The surface that the binder covered on this nucleotidyltransferase domain-containing protein from Cyanophyceae was part hydrophobic and part charged. Aromatic and aliphatic side chains lay beside acidic ones, spread over helices, strands and loops. Every structure and outcome described here was computed, and none was measured.

The target sequence: MLKNIKLPMVEIAQFCQRWNLTEFALFGSVLRDDFCSDSSDIDVMIQFHPDAYAAFKGLDYFGALDQMEAELKSLFARDVDIIVRSSIEKSPNYLRRREILSTAKVIYDSSGSSRSV

The starting design, a 73-residue minibinder: SRERREVEAIAARMSPDNRDRFALILGEMINHPGITRAITERYLARRRKRFGLTARDIRKAADYVMAEAALLQ

Folding the sequences together gives this model.
């Protein structure tokens, strides 16, 4: 249960299905007490299914990320910053990588379940 | 490198959180097969307000991404 935002779980699952994601997780300030409900962006970590390219509908990879952020902005009524898990895993910043990966709260995974924690 | 120093100066003006996000975005672009200057500049321009980027900053960051990506060839 997140105290900083109310999660639209059905819409998140639909989003993940449309973009063929295997993971959708929250991290960063939205999970902490320093989240500013008026101004903070929501930090989202995703992972694409290997076959997700078809869901891009002709957009390049970064164009797809832009479109996804726009859709999530509408859904959460605030700016959303998407980072892909594989990109975090390749980051040379070990402490930041470990912090994100160990603290992220999974909302949707490849089993198709929305985590109801 | 000259490009790296320029980018570090740009990032130094950002909050710690934004510096981290900026570095992750640049790294993602550098490692993306087939990355182009056009894609890089478009993606950064979309986020110019978030990161406080001028048009010059975007060109310098794109210089860095393209130089680093070329080293992976």
């Amino acid at each position: 249960m997140l105290k900083n935002i109310k999660l639209p779980m059905v819409e998140i699952a639909q989003f993940c299905q449309r973009w063929n994601l295997t993971e959708f997780a929250l991290f960063g300030s939205v999970l902490r007490d320093d989240f500013c409900s008026d101004s903070s962006d929501i930090d989202v970590m995703i992972q694409f299914h290997p076959d997700a390219y078809a869901a891009f509908k002709g957009l390049d990879y970064f164009g797809a990320l832009d479109q996804m952020e726009a859709e999530l902005k509408s859904l959460f009524a605030r700016d959303v910053d998407i980072i892909v898990r594989s990109s975090i895993e390749k980051s040379p910043n070990y402490l930041r990588r470990r912090e994100i990966l160990s603290t992220a709260k999974v909302i949707y995974d490849s089993s198709g379940s929305s985590r109801s924690v | 490198s000259r490009e790296r120093r320029e980018v570090e100066a740009i990032a130094a003006r950002m909050s710690p959180d934004n510096r981290d996000r900026f570095a992750l975005i640049l790294g993602e672009m550098i490692n993306h097969p087939g990355i182009t200057r056009a894609i890089t500049e478009r993606y950064l321009a979309r986020r110019r307000k978030r990161f406080g980027l001028t048009a010059r900053d975007i060109r310098k960051a794109a210089d860095y991404v393209m130089a680093e990506a070329a080293l992976l060839q």

The binder met the target mainly through its second and third helices. Binder residues E28, M29, H32, I35, I39 and Y43 gathered around the target's F62, while R21, R42, R46, R47 and R50 faced the target's aspartates and a glutamate. Each step introduced one or more mutations into the parent sequence, meaning the best binder up to that point.

With Y43F in place, predicted binding was stronger than for the parent sequence. This third-helix position lay against the target's F62, L65 and D66 with either ring. The tyrosine hydroxyl had no evident hydrogen-bond partner, so removing it may have spared the cost of burying a polar group. Elsewhere, binder D20 gained a hydrogen bond to target N93, and binder L24 reached target S91. The mutation was kept.

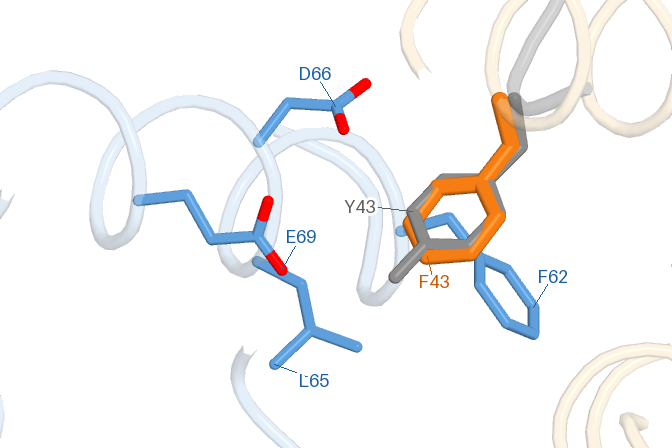
Y43F beside target F62, L65, D66 and E69, with the old side chain gray, the new one orange and the target's residues blue. The close-ups each come from a single predicted structure, whose polar contacts are dashed; the text counts only contacts that most of the models share.

Relative to the parent sequence, L24I, F43I, R46K and R47H together made the predicted interaction far weaker. The model could not place this variant reliably. In the parent, L24 had rested on target I83 and S91, F43 on the patch around target F62, and both arginines had paired with target D66. Mutations that looked mostly conservative had thus touched both binding helices, and no single one could be blamed.

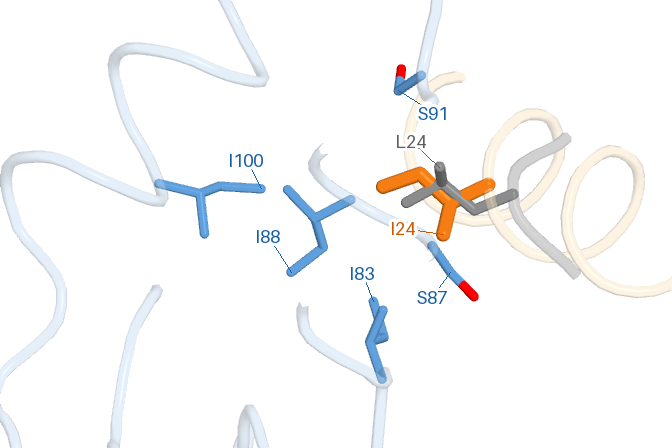
L24I, with target I83, S87, I88, S91 and I100.

Benchmarked against the parent sequence, the F43V variant ranked lower for predicted binding. Valine still touched target F62 but fell short of L65 and D66, and binder R47 exchanged target D66 for D81. Hydrophobic character alone was apparently insufficient, and the site seemed to need the reach of a ring.

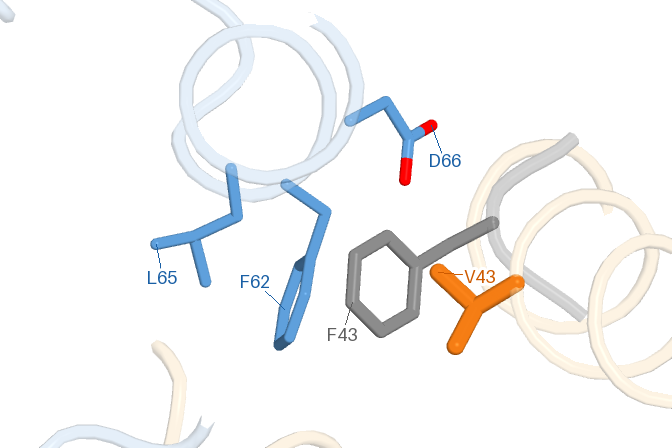
F43V, with target F62, L65 and D66.

Per the model, R21W probably lowered affinity for the target. The second-helix arginine had formed salt bridges with target D43 and D81, although it also sat near the like charge of target R96. Tryptophan spread across target F27, D43, D81, I82 and I83. Broader packing presumably could not compensate for covering carboxylates while taking away their polar partner.

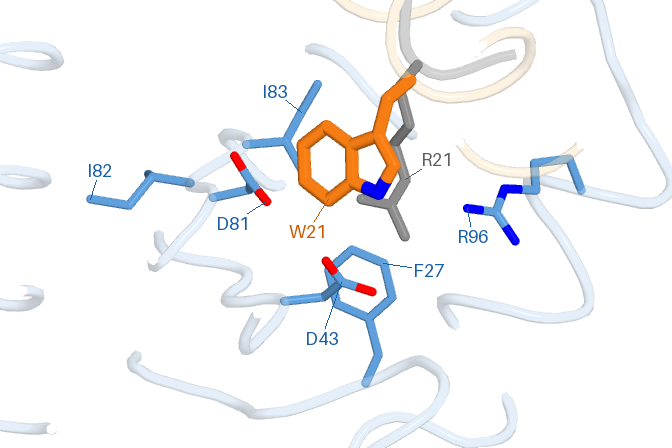
R21W among target F27, D43, D81, I82, I83 and R96.

After R47H, the predicted affinity was far lower, and no dependable bound structure emerged. Arginine had reached from the third helix to form salt bridges with target D66 and E69. Histidine is shorter and mostly uncharged at neutral pH, which probably left it unable to serve this acidic pair. The same mutation could have been enough to explain the second step.

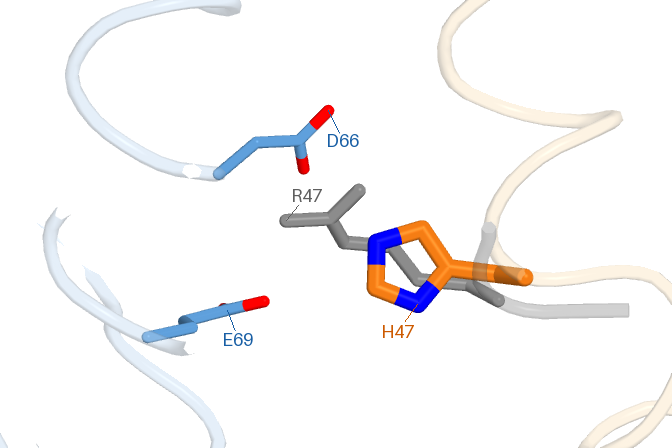
R47H, with target D66 and E69.

With R21Y, E28I, H32Y and F43E in place, predicted binding was far weaker than for the parent sequence. The binder's placement became uncertain. Isoleucine could not reproduce E28's hydrogen bonds to target Y61 and S87, and tyrosines replaced both the charged R21 and the loop histidine that lay on target Y61 and F62. Glutamate at 43 would also have brought a negative charge toward target D66. Any of these might have contributed.

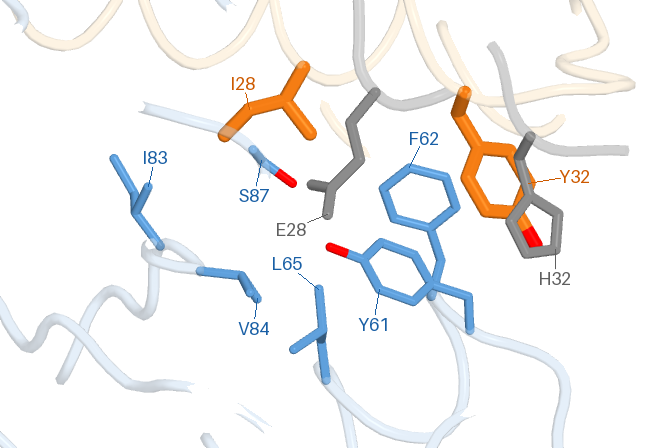
E28I and H32Y, with target Y61, F62, L65, I83, V84 and S87.

Relative to the parent sequence, R21H, L24E, E28R and F43L made the predicted interaction much weaker. No trustworthy complex was available to inspect. The set shortened the side chain facing target D43 and D81, put a charge where leucine had met target I83, reversed the charge at 28 and removed the ring at 43. These effects could not be separated.

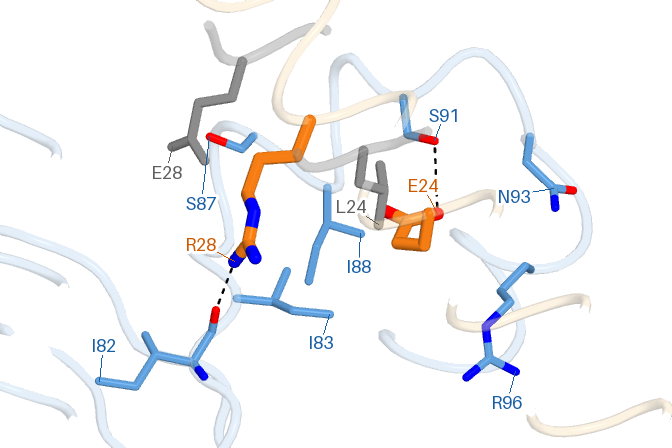
E28R and L24E, with target I82, I83, S87, I88, S91, N93 and R96.

Benchmarked against the parent sequence, the variant carrying S1N, D17N, L24F and A55E ranked higher for predicted binding. Phenylalanine at 24 retained leucine's contacts with target I83 and S91 and extended to S87 and I88. Positions 1 and 55 stayed off the interface, while D17N gave up a salt bridge to target R96, and binder D20 lost its hydrogen bond to target N93. Fuller packing at 24 was the likeliest explanation, though it was not tested alone. All four mutations were carried forward.

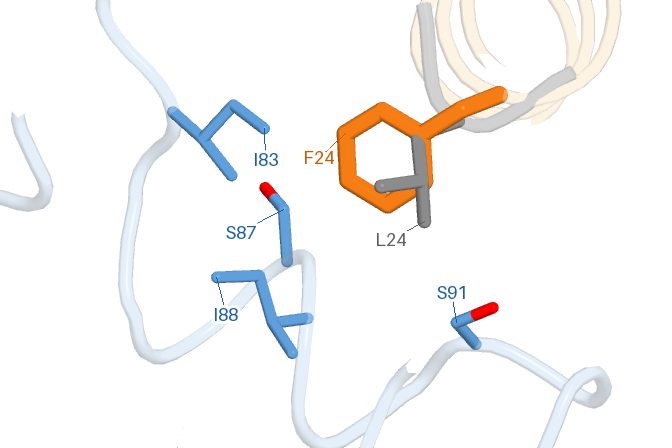
L24F, with target I83, S87, I88 and S91.

Per the model, R21A, E28Y, F43K and R50L probably lowered affinity sharply. The variant found no convincing binding position. Both R21 and R50 had formed salt bridges with target D81, and neither replacement could do so. The hydrogen-bonding carboxylate at 28 and the ring beside target L65 disappeared at the same time, so the cause may well have been shared.

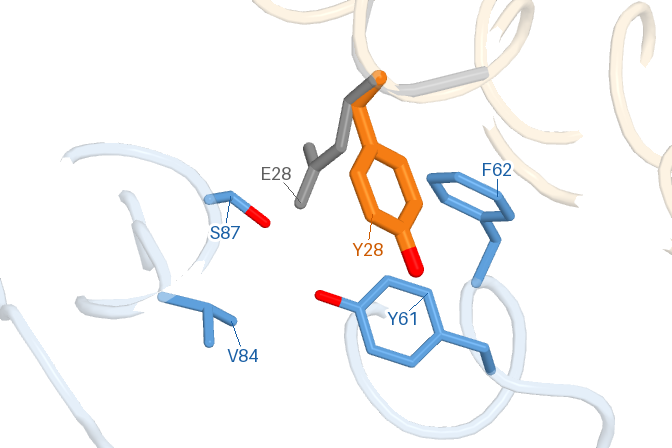
E28Y near target Y61, F62, V84 and S87, with the variant laid onto the earlier design's pose.

After D20A, I39L, R47A and R50E, the predicted affinity was much lower. Here too the bound arrangement was unresolved. D20 had made no steady contact in this parent, and I39L was a modest change beside target D60 and F62. Suspicion therefore fell on the arginines: alanine removed the partner of target D66 and E69, and glutamate would be expected to repel target D81.

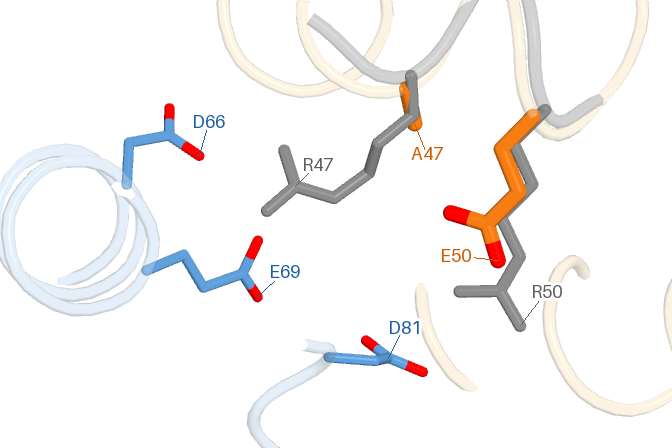
R50E and R47A near target D66, E69 and D81, with the variant laid onto the earlier design's pose.

With D20W, R21Q, F24I and R47K in place, predicted binding was weaker than for the parent sequence. Tryptophan at 20 gained packing on target I88, N93, R96 and I100 and a hydrogen bond to S91, while isoleucine at 24 touched the same residues as phenylalanine had. Glutamine at 21, however, kept only target I83, losing the salt bridge to D81 and a hydrogen bond to the I82 backbone. Lysine at 47 paired with target E69 and D81 in place of D66 and E69. The polar changes may have outweighed the added packing.

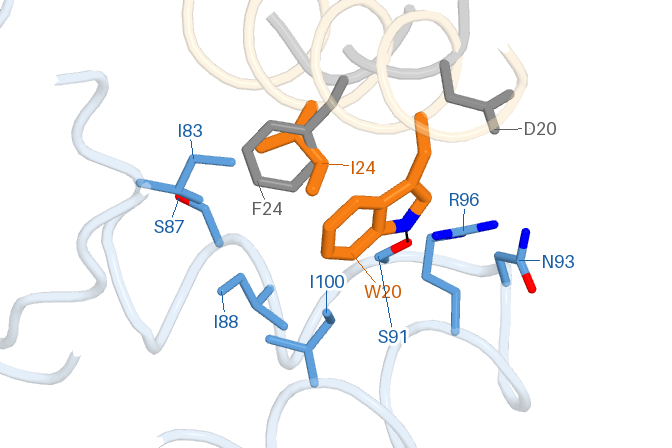
F24I and D20W, with target I83, S87, I88, S91, N93, R96 and I100.

Relative to the parent sequence, R21L, F24S, M29Y and F43I made the predicted interaction far weaker. The model did not settle on a credible complex. Leucine offered target D81 no polar group, serine was too small to replace the ring against target I83 and I88, and positions 29 and 43 both changed shape beside target F62. Several supports had probably been weakened together.

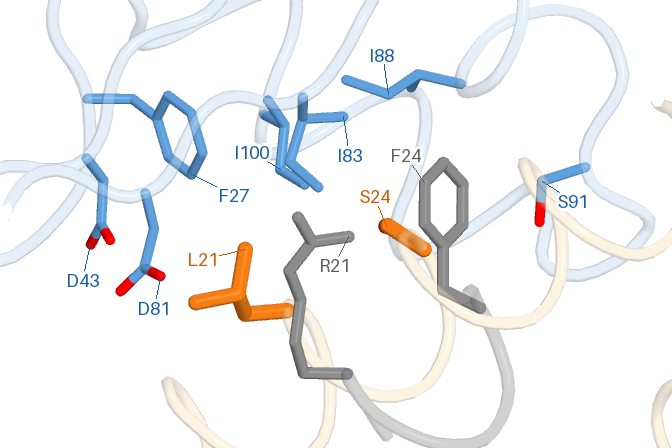
R21L and F24S, with target F27, D43, D81, I83, I88, S91 and I100.

Benchmarked against the parent sequence, the R42Y variant ranked far lower for predicted binding. Tyrosine traded the arginine's salt bridge with target D60 for packing on target L59, and the binder shifted. Along the third helix, I39 lost target D60, F43 lost L65 and R46 lost D66. The arginine may have helped to position the helix, or the new ring may have drawn it out of place.

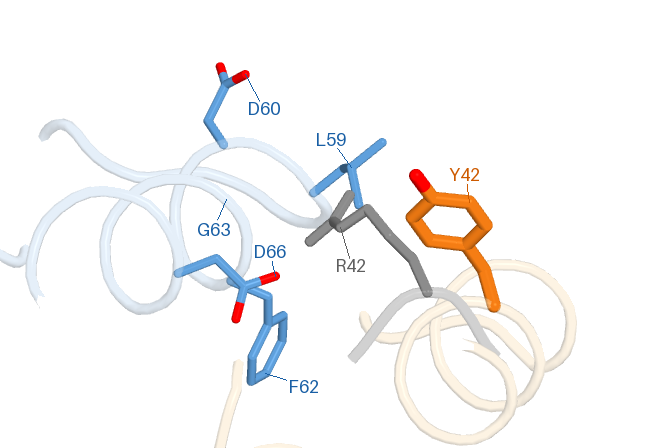
R42Y, with target L59, D60, F62, G63 and D66.

Per the model, N17D probably did not alter affinity appreciably. Neither residue at this second-helix position held a steady contact with the target, consistent with the flat result, and a new contact between binder D20 and target Y94 brought no evident benefit. The parent sequence was retained.

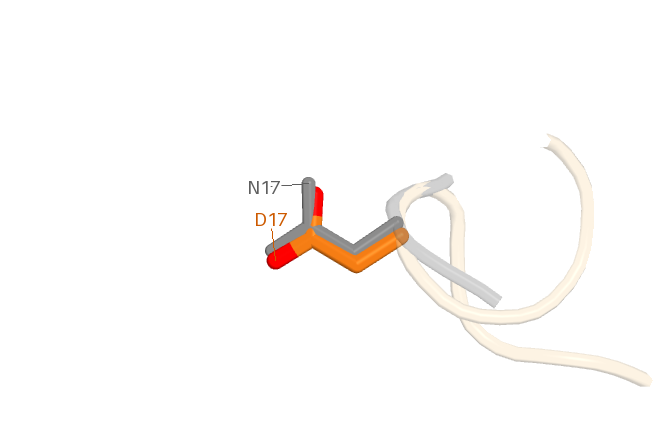
N17D, with no target residue close enough to be drawn.

After N17D, R21N, A23E and R46N, the predicted affinity was higher. Asparagine at 21 hydrogen-bonded to target D43 and D81 while still touching I83, and asparagine at 46 hydrogen-bonded to target D66, against which arginine had only packed in this parent. D17 now formed a salt bridge with target R32, despite lying near target D43, and E23 made no steady contact. Binder F24 also reached target I100, and binder E28 packed on target Y61 and V84. The shorter polar side chains may have allowed a closer fit. N17D had been neutral alone, so the gain seemed to require at least one of the others, and all four were kept.

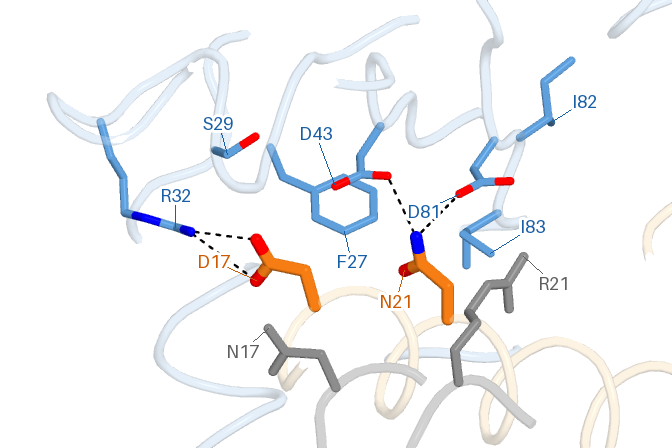
R21N and N17D, with target F27, S29, R32, D43, D81, I82 and I83.

With F24M, M29F, I39A and F51M in place, predicted binding was far weaker than for the parent sequence. Methionine at 24 held target I83, I88 and I100 but lost S87 and S91, and alanine at 39 no longer reached target F62. Position 29 still met F62, and position 51 only grazed target D81 before and after. Thinner packing at 24 and 39 was a plausible cause.

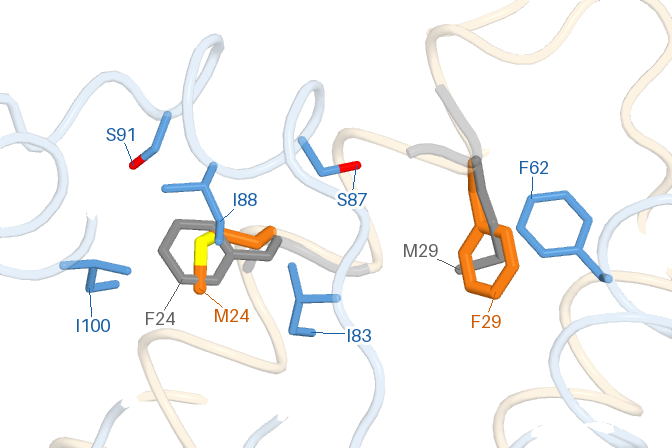
F24M and M29F, with target F62, I83, S87, I88, S91 and I100.

Relative to the parent sequence, F24N, M29V, I35L and I39V made the predicted interaction much weaker. The variant could not be positioned with confidence. Asparagine put a small polar group where a ring had covered target I83, I88 and I100, and the other mutations shortened or reshaped side chains surrounding target F62. Both hydrophobic regions were probably disturbed.

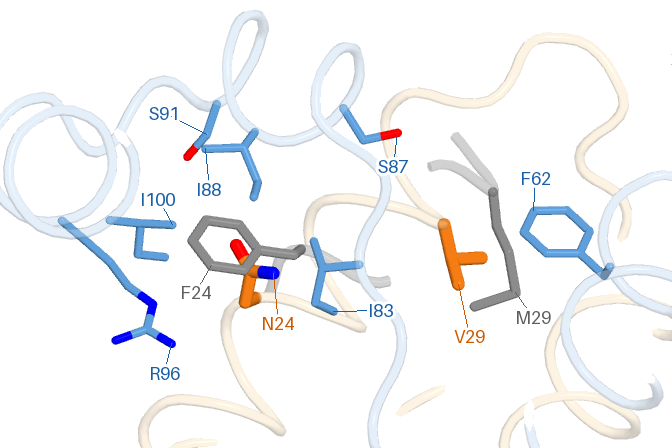
F24N and M29V, with target F62, I83, S87, I88, S91, R96 and I100.

Benchmarked against the parent sequence, the variant with D17N, N21R, F24L and N46R ranked lower for predicted binding. The restored arginines formed salt bridges, R21 with target D43 and D81 and R46 with target D66. However, leucine at 24 missed target S87 and I100, position 17 lost target R32, and binder R50 lost target E69. Salt bridges in place of hydrogen bonds apparently did not make up for these losses.

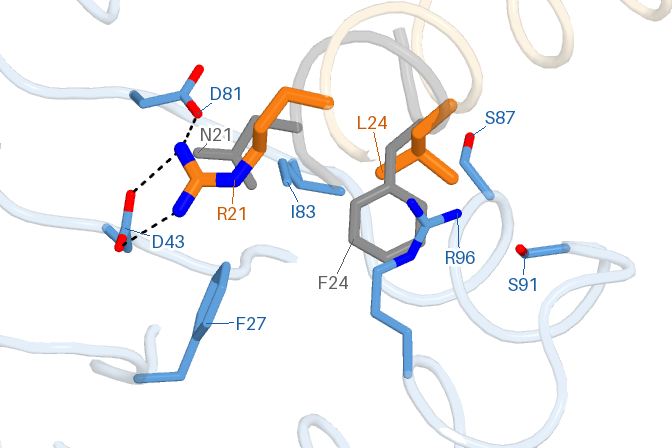
F24L and N21R, with target F27, D43, D81, I83, S87, S91 and R96.

Per the model, I25V, M29L, F43S and R47K probably lowered affinity greatly. Position 25 remained marginal beside target I83, and leucine at 29 still met target F62. Serine at 43 left target L65 and only brushed F62 and D66, while lysine at 47 kept target E69 but not D66. The loss of the ring echoed F43V, although the lysine may have shared responsibility.

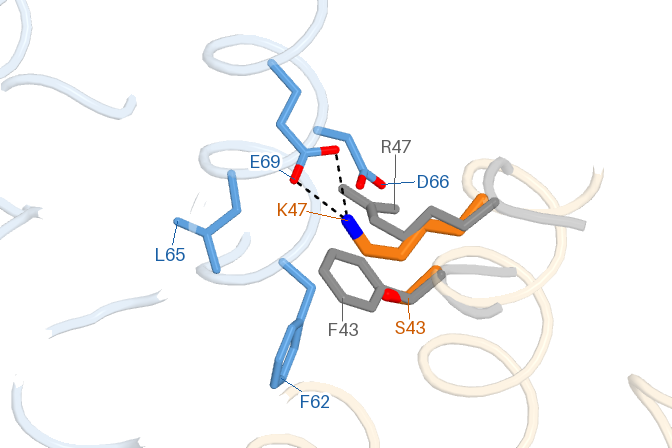
F43S and R47K, with target F62, L65, D66 and E69.

The best design overall came from the fifteenth step and differed from the start by S1N, R21N, A23E, L24F, Y43F, R46N and A55E. Its predicted binding was far stronger than the starting design's, and its interface was modelled with confidence.

The final sequence: NRERREVEAIAARMSPDNRDNFEFILGEMINHPGITRAITERFLANRRKRFGLTERDIRKAADYVMAEAALLQ

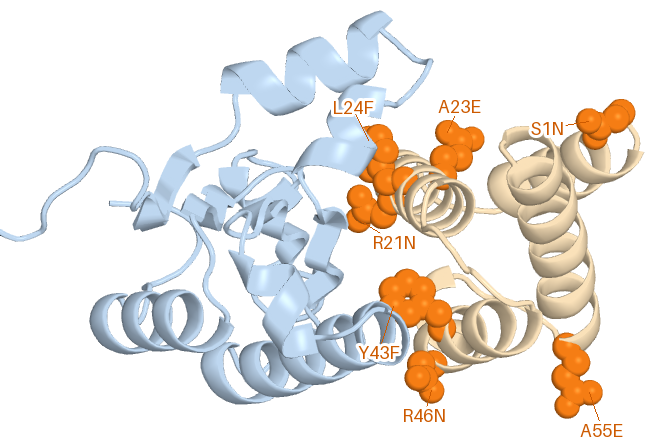
The final complex, with the target pale blue, the binder pale orange and the side chains that differ from the start as orange spheres.

The predictions favored a binder with two hydrophobic anchors. Phenylalanine at 43 covered target F62 and L65, which M29, H32, I35 and I39 helped to enclose on the F62 side, and it outperformed both tyrosine and valine in single mutations. Phenylalanine at 24 covered target I83, S87, I88, S91 and I100, although the evidence for it came only from combined mutations. Smaller or polar replacements at either position appeared only in variants predicted to bind less well.

Around these anchors, the predictions favored polar partners for the target's acids: arginine at 47 for D66 and E69, arginine at 50 for E69 and D81, and arginine over tyrosine at 42, near D60. At 21 and 46, asparagine sufficed to hydrogen-bond to the target's aspartates. The best design also used binder E28 to hydrogen-bond to target Y61, and binder D17 and D20 to pair with target R32 and R96. The changes to avoid were shrinking the anchors, shortening and neutralizing R47, and trading a carboxylate's partner for an aromatic ring, even one that touched more of the target.